The site on this Acinetobacter acyl-CoA thioester hydrolase poses a problem of mixed chemistry. Its strands and loops set nonpolar and aromatic side chains beside lysines and glutamates, so a binder has to cover greasy surface while accommodating charges of both signs. The binder here is a nanobody, numbered sequentially along its chain rather than by an antibody scheme. All structures and outcomes are computed, not measured.

Target sequence: MNIKSKSYPLVTMDKLRYSDTDRQGHINNALFSTFLETGRVEILYNQKIINQSNETEFVIANLTIQFISEILWPGYIETKTAIKKIGTSSIIFEQVIYQAEKQCAAAETVIVQINKSNRQPSPLTNMDIQELNKYLRES

Starting nanobody: EVQLVESGGGLVQAGESLRLSCAASGSILSPLGTGWYRQPPGKQREGVAAIYYDDFIYYAESVKGRFAISKANAKNTVYLQMNSLRPEDTAVYYCKVLKGGKEYWGQGTQVTVSS

Predicted starting complex, target first:
Amino acid sequence: MNIKSKSYPLVTMDKLRYSDTDRQGHINNALFSTFLETGRVEILYNQKIINQSNETEFVIANLTIQFISEILWPGYIETKTAIKKIGTSSIIFEQVIYQAEKQCAAAETVIVQINKSNRQPSPLTNMDIQELNKYLRES
Amino acid sequence: EVQLVESGGGLVQAGESLRLSCAASGSILSPLGTGWYRQPPGKQREGVAAIYYDDFIYYAESVKGRFAISKANAKNTVYLQMNSLRPEDTAVYYCKVLKGGKEYWGQGTQVTVSS
């Protein structure tokens, strides 16, 4: 039986690099944001999910990271990504980073779609919202 | 879809060996990583060993030197050879595959090591 108390629909993986380590061999905290980004771009810039026009782009409005445990080189980490809420022009992501089933971080990111020319929020299309709904976290 | 079937669990005495198998079926081409995880009685699930697409292998400190992970690509099967078993190795052992942005878990196989 597969126990799924907090399911995340998307899992991405990053191979750790020696150059990203600090003096103690722990991955530098600045890289946690990079691992989180790997997960988000698999949704935001996947044409099978979002058919974004040339007139819009996504920007980060807020990123909050809770650092829970160190990440050790060498090896891999897994970033688990879900959508917490879909607004009119915004997407709130919730993400966790794991190394070998040890939770290393938890994060929340607010992404806003904007119009490139006037920099104002631009509504997500109904079709994009339908595809994004598939990535809502299920309890 | 990936379907995973674990086998090879059972009851053994301390110091004995077991070999677990995880056979994958369905659309199974080149997973990013395959691993073994265990849940001891009353404890959280923990990683035991993993093998990634580039043959990098991870072992938990508690099993290094006693357990060996391997794969047979032609059979879509990952093995966990467990030697010198201890009572604290008692757990349900799960296979996990990471493929296509999703993780897939087997149903688990019980390993019980008596003293």

The first mutant combines D54Y in CDR2 with E103D in CDR3. In the starting design, D54 forms a salt bridge with target K15 and a hydrogen bond with target Y76, while E103 rests on target V11 and pairs with target K80. The predicted effect is strongly negative. No reliable binding arrangement emerges; removing one carboxylate and shortening the reach of another could each be responsible.

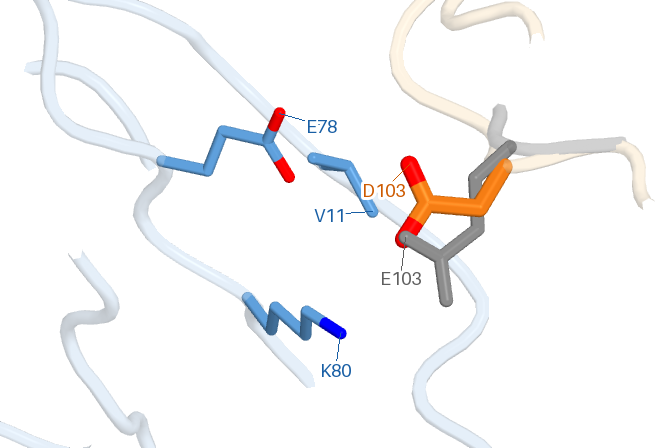
E103D laid onto the earlier pose, with the old side chain in gray, the new one in orange and target V11, E78 and K80 in blue. The close-ups each come from a single predicted structure, whose polar contacts are dashed; the description keeps to bonds found in a majority of the models.

Y53T and D54S shrink neighbouring CDR2 residues: the ring that lies against target M13 and Y76, and the acid that pairs with target K15. The modelled interface deteriorates sharply, leaving the nanobody without a dependable placement. Small hydroxyl side chains probably substitute poorly for aromatic surface or charge, though the two effects cannot be separated.

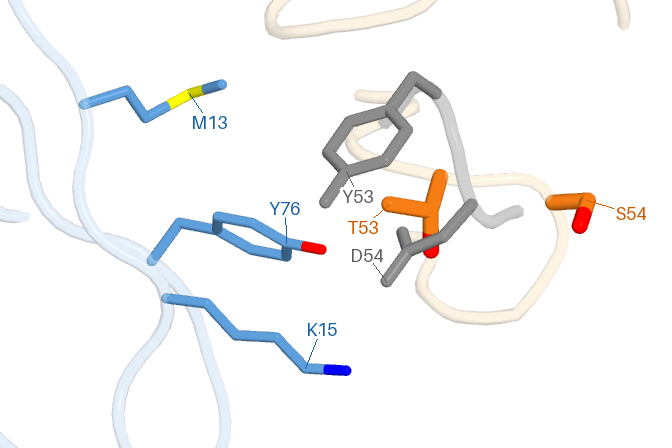
Y53T and D54S beside target M13, K15 and Y76.

Another CDR2 mutant joins Y53H to F56I. Both original rings touch target Y76, with Y53 also meeting target M13 and F56 covering target P74 and G75. Together the replacements have a large negative predicted effect. The complex is too uncertain to show new contacts, but a more polar ring and a branched aliphatic chain may fit this patch less closely.

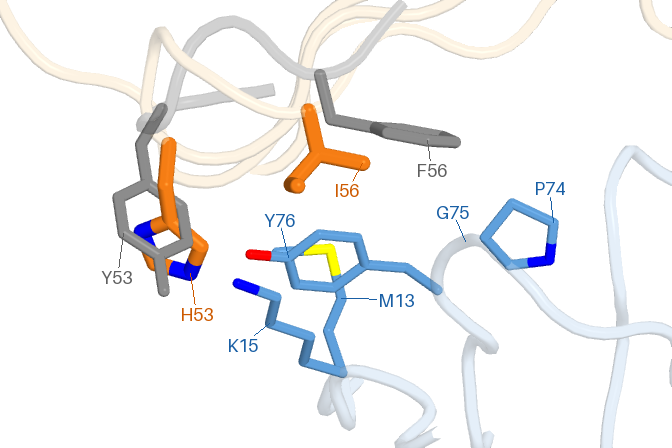
F56I and Y53H with target M13, K15, P74, G75 and Y76.

K96T replaces the CDR3 lysine that forms salt bridges with target E78 and E101. The modelled interface deteriorates severely, and no trustworthy pose remains. Threonine is short and neutral, so the likely cost is the loss of a positive charge between these acids, which also lie near the binder's own E103.

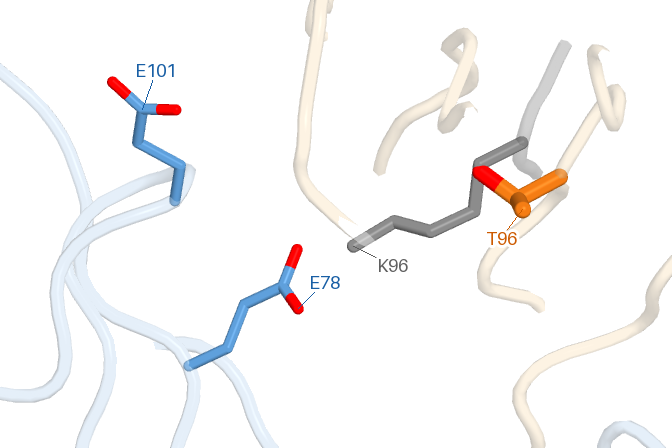
K96T near target E78 and E101.

D54H alone changes the binder's partner for target K15 and Y76. Its predicted effect is strongly negative, with no well-defined complex to inspect. Histidine can form hydrogen bonds but is bulkier and lacks the negative charge, which suggests that a compact acid suits this part of CDR2.

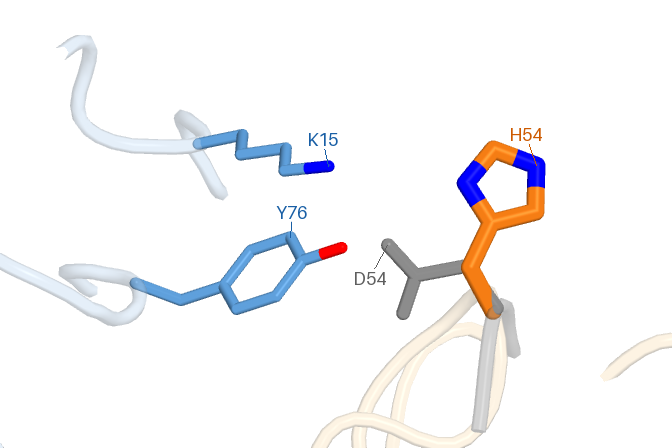
D54H next to target K15 and Y76.

F56S and K96L alter both the CDR2 ring over target P74, G75 and Y76 and the CDR3 lysine between target E78 and E101. The modelled interface deteriorates greatly, and the nanobody's position becomes uncertain. Given K96T, losing the charge could be sufficient, so this mutant says little about the serine.

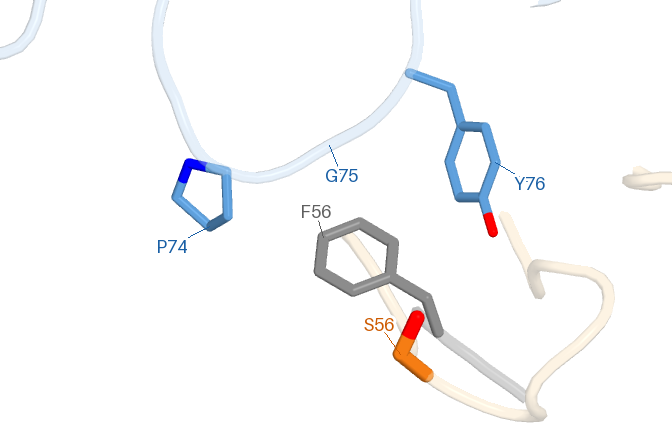
F56S laid onto the earlier pose, with target P74, G75 and Y76.

In CDR1, L32G removes a side chain that rests against target M13. The predicted effect is positive, and this mutant becomes the best design so far. G32 only grazes M13, but binder Y52 now lies against target E78 and hydrogen-bonds to it. Binder D55 takes over the salt bridge to target K15 from D54, which also loses its hydrogen bond to target Y76. The benefit may therefore be indirect, arising as CDR2 settles differently.

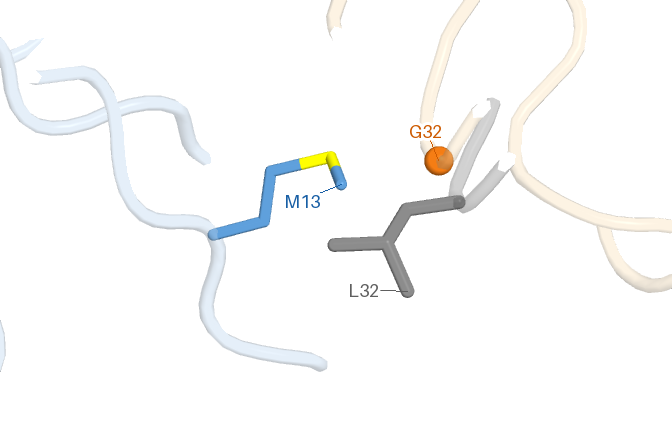
L32G beside target M13.

With G32 carried forward, Y52R and Y58L replace two CDR2 tyrosines. Y52 contacts target M13, Y76 and E78, and Y58 leans on target A100. The modelled interface deteriorates drastically and yields no credible pose. Although arginine could in principle pair with E78, exchanging both rings may sacrifice too much flat packing surface.

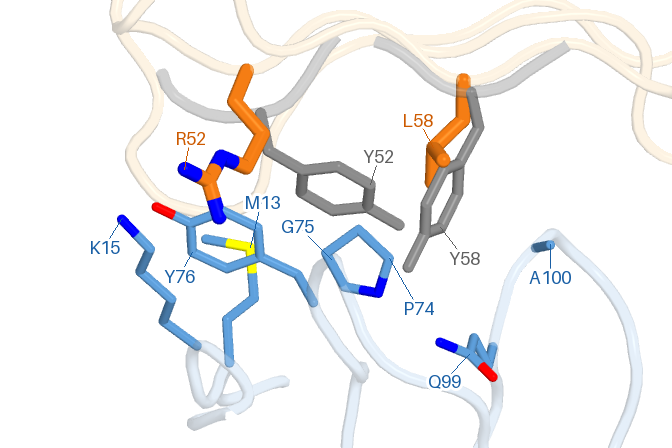
Y52R and Y58L laid onto the earlier pose, with target M13, K15, P74, G75, Y76, Q99 and A100.

Y52F removes only the hydroxyl through which Y52 bonds to target E78. The predicted effect is large and negative. F52 still meets target M13 and Y76 but leaves E78, and binder Y53 loses its packing on both M13 and Y76. Binder D54 regains its polar contacts at the expense of D55. The hydroxyl appears to help seat CDR2 in this design, so its loss spreads to the adjacent ring.

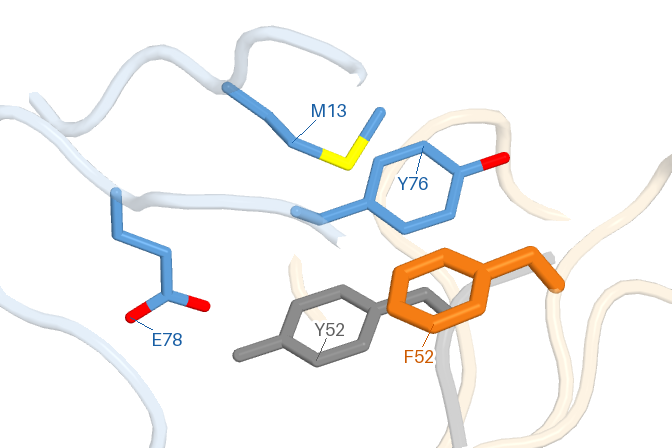
Y52F among target M13, Y76 and E78.

Y53D and F56S put small polar residues in place of rings that together cover target M13, P74, G75 and Y76. The modelled interface deteriorates. In a shifted pose, D53 finds no lasting partner and S56 hydrogen-bonds to target Y76. Binder R45 gains a salt bridge to target E101, D54 again displaces D55 at target K15, and Y52 leaves target E78. The new polar contacts apparently fail to repay the lost packing.

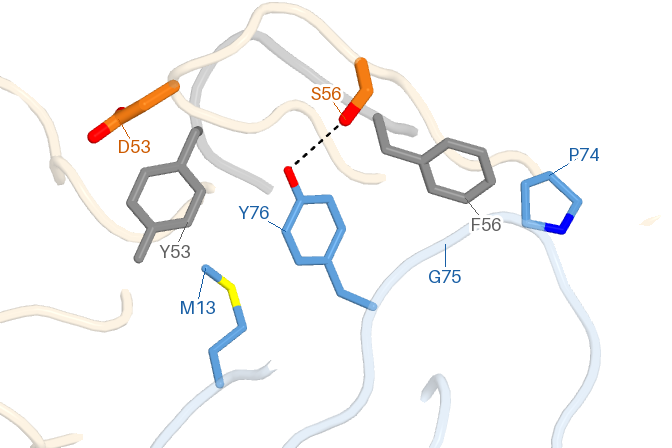
F56S and Y53D with target M13, P74, G75 and Y76.

G33L in CDR1 and G101H in CDR3 add side chains where there were none. Binder G33 scarcely reaches target M13, while G101 makes a backbone hydrogen bond with target V11. The modelled interface improves, and both replacements join G32 in the best design so far. As the pose shifts, L33 settles against target E78. H101 keeps the backbone bond, adds another hydrogen bond to the V11 backbone, and both touches and hydrogen-bonds to target E42. Binder Y52 gives up E78, and D54 resumes its bonds to target K15 and Y76 as D55 lets go. Wider coverage plausibly explains the gain, but neither replacement can be credited alone.

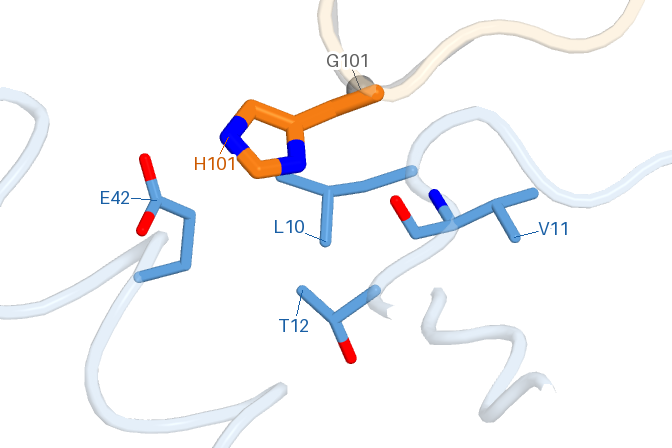
G101H with target L10, V11, T12 and E42.

Y58F and K102R are conservative replacements of the CDR2 ring on target A100 and a CDR3 lysine that merely brushes target P9. The predicted effect is roughly neutral, and neither is retained. F58 and R102 reproduce the earlier contacts, suggesting that neither the hydroxyl nor the type of basic group matters much here.

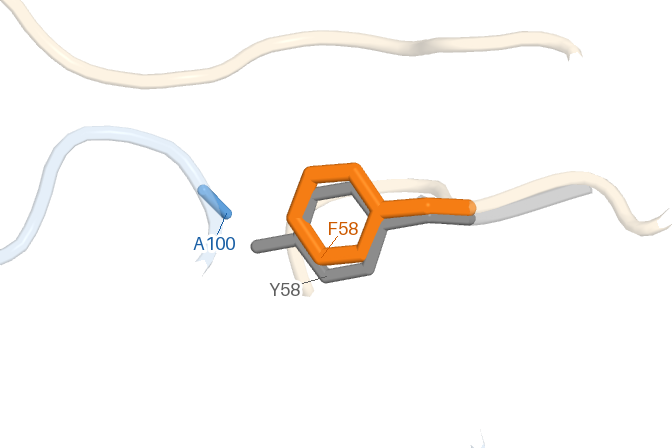
Y58F beside target A100.

The next mutant pairs Y58F, again at the contact with target A100, with G32R, at the CDR1 glycine that hardly touches target M13. The predicted effect is positive, making this the best design so far. R32 lies against M13, while F58 stays on A100. Because the previous mutant containing Y58F changed little, arginine is the likelier contributor, although it is not tested alone. Its flexible chain may reach the methionine in a way that branched leucine could not, but the surrounding loop has also changed since then.

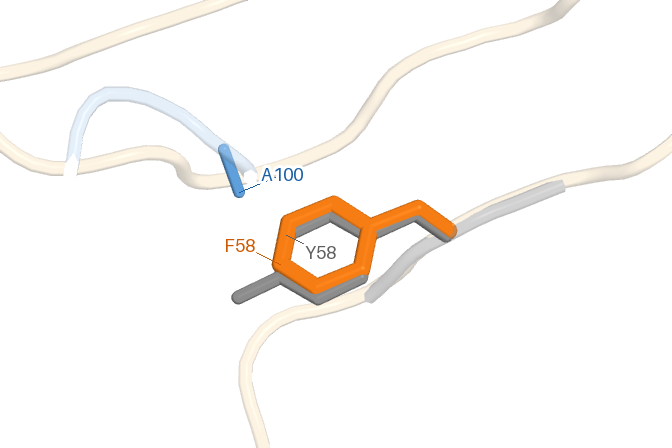
Y58F and target A100.

D54S and E103W remove the binder acids that pair with target K15 and K80, respectively; the former also bonds to target Y76 and the latter touches target V11. The modelled interface deteriorates steeply, with no reliable placement. Any relief of repulsion between binder E103 and target E78 seems outweighed by the lost salt bridges or the bulk of tryptophan.

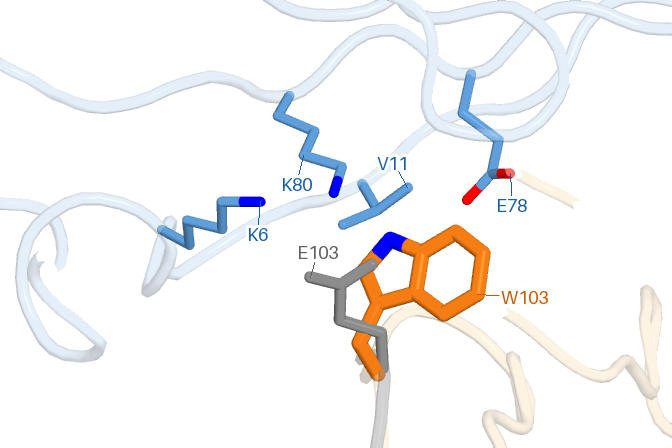
E103W laid onto the earlier pose, with target K6, V11, E78 and K80.

Y52R is next combined with F56Y. At this stage binder Y52 sits against target M13 and Y76, and F56 spans target P74, G75 and Y76. A strongly negative predicted effect follows, and the new contacts cannot be assigned. Suspicion falls on arginine, which is the more drastic change and also appeared in the mutant with Y58L.

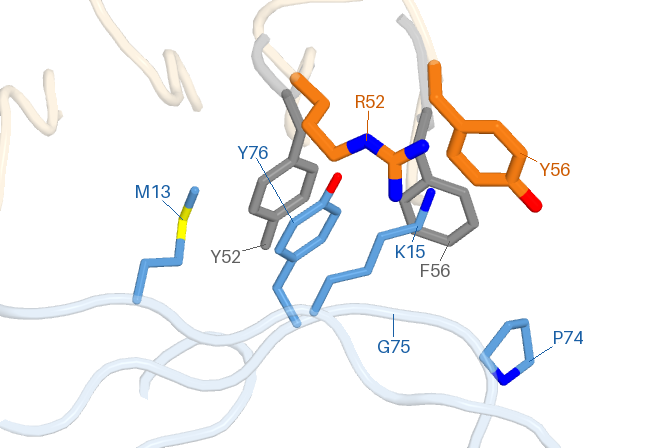
Y52R and F56Y laid onto the earlier pose, with target M13, K15, P74, G75 and Y76.

F56Y by itself adds a hydroxyl to the ring covering target P74, G75 and Y76. The modelled interface is about as good as before, and F56 stays. Y56 keeps G75 and Y76 but no longer packs against P74. This tolerance points to Y52R as the main liability in the preceding mutant, probably because a flexible cation replaces a ring on a largely nonpolar patch.

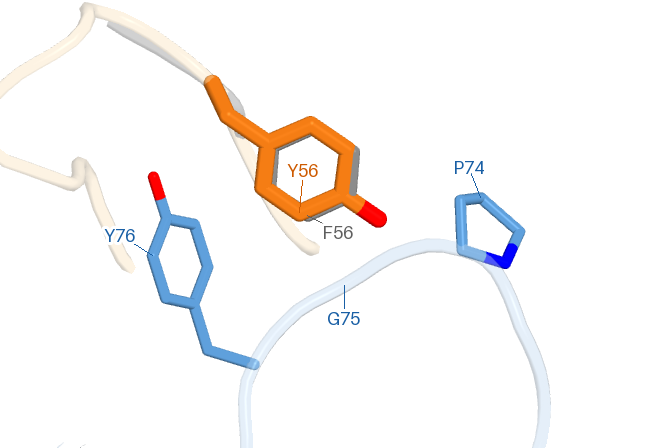
F56Y over target P74, G75 and Y76.

The best design overall carries L32R, G33L, Y58F and G101H relative to the start. Its modelled interface is greatly improved and is predicted with confidence.

Final nanobody: EVQLVESGGGLVQAGESLRLSCAASGSILSPRLTGWYRQPPGKQREGVAAIYYDDFIFYAESVKGRFAISKANAKNTVYLQMNSLRPEDTAVYYCKVLKGHKEYWGQGTQVTVSS

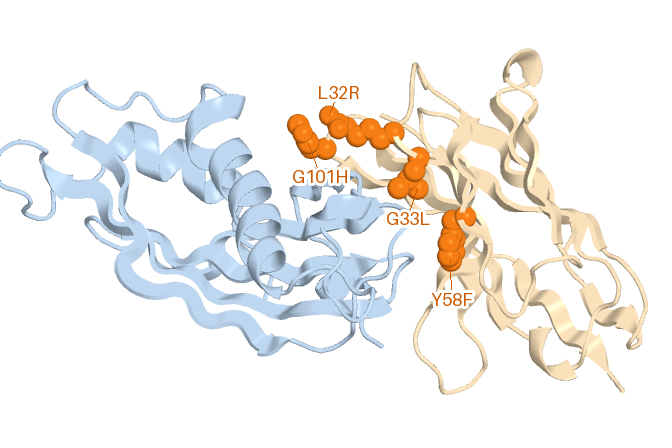
The whole final complex, with the target in pale blue, the binder in pale orange and side chains that differ from the start as orange spheres.

The predictions favor an aromatic CDR2 over target M13 and the P74 to Y76 segment, with tyrosines at binder positions 52 and 53 and either phenylalanine or tyrosine at 56. Either ring also serves at 58, against target A100. Around this patch they favor complementary charges: binder D54 for target K15, K96 for target E78 and E101, and E103 for target K80, although E103 is never varied alone.

Further predicted gains come with side chains that extend coverage: binder R32 on target M13, and the jointly introduced L33 on target E78 and H101 at target V11 and E42. Binder L98 on target V11 and M13, and framework Y37, R45 and W105 around target E101, add contacts whose importance is untested. The changes to avoid, according to the models, are removing the charge at binder position 54 or 96, trading the CDR2 rings for small or charged residues, and dropping the Y52 hydroxyl, at least where it bonds to target E78.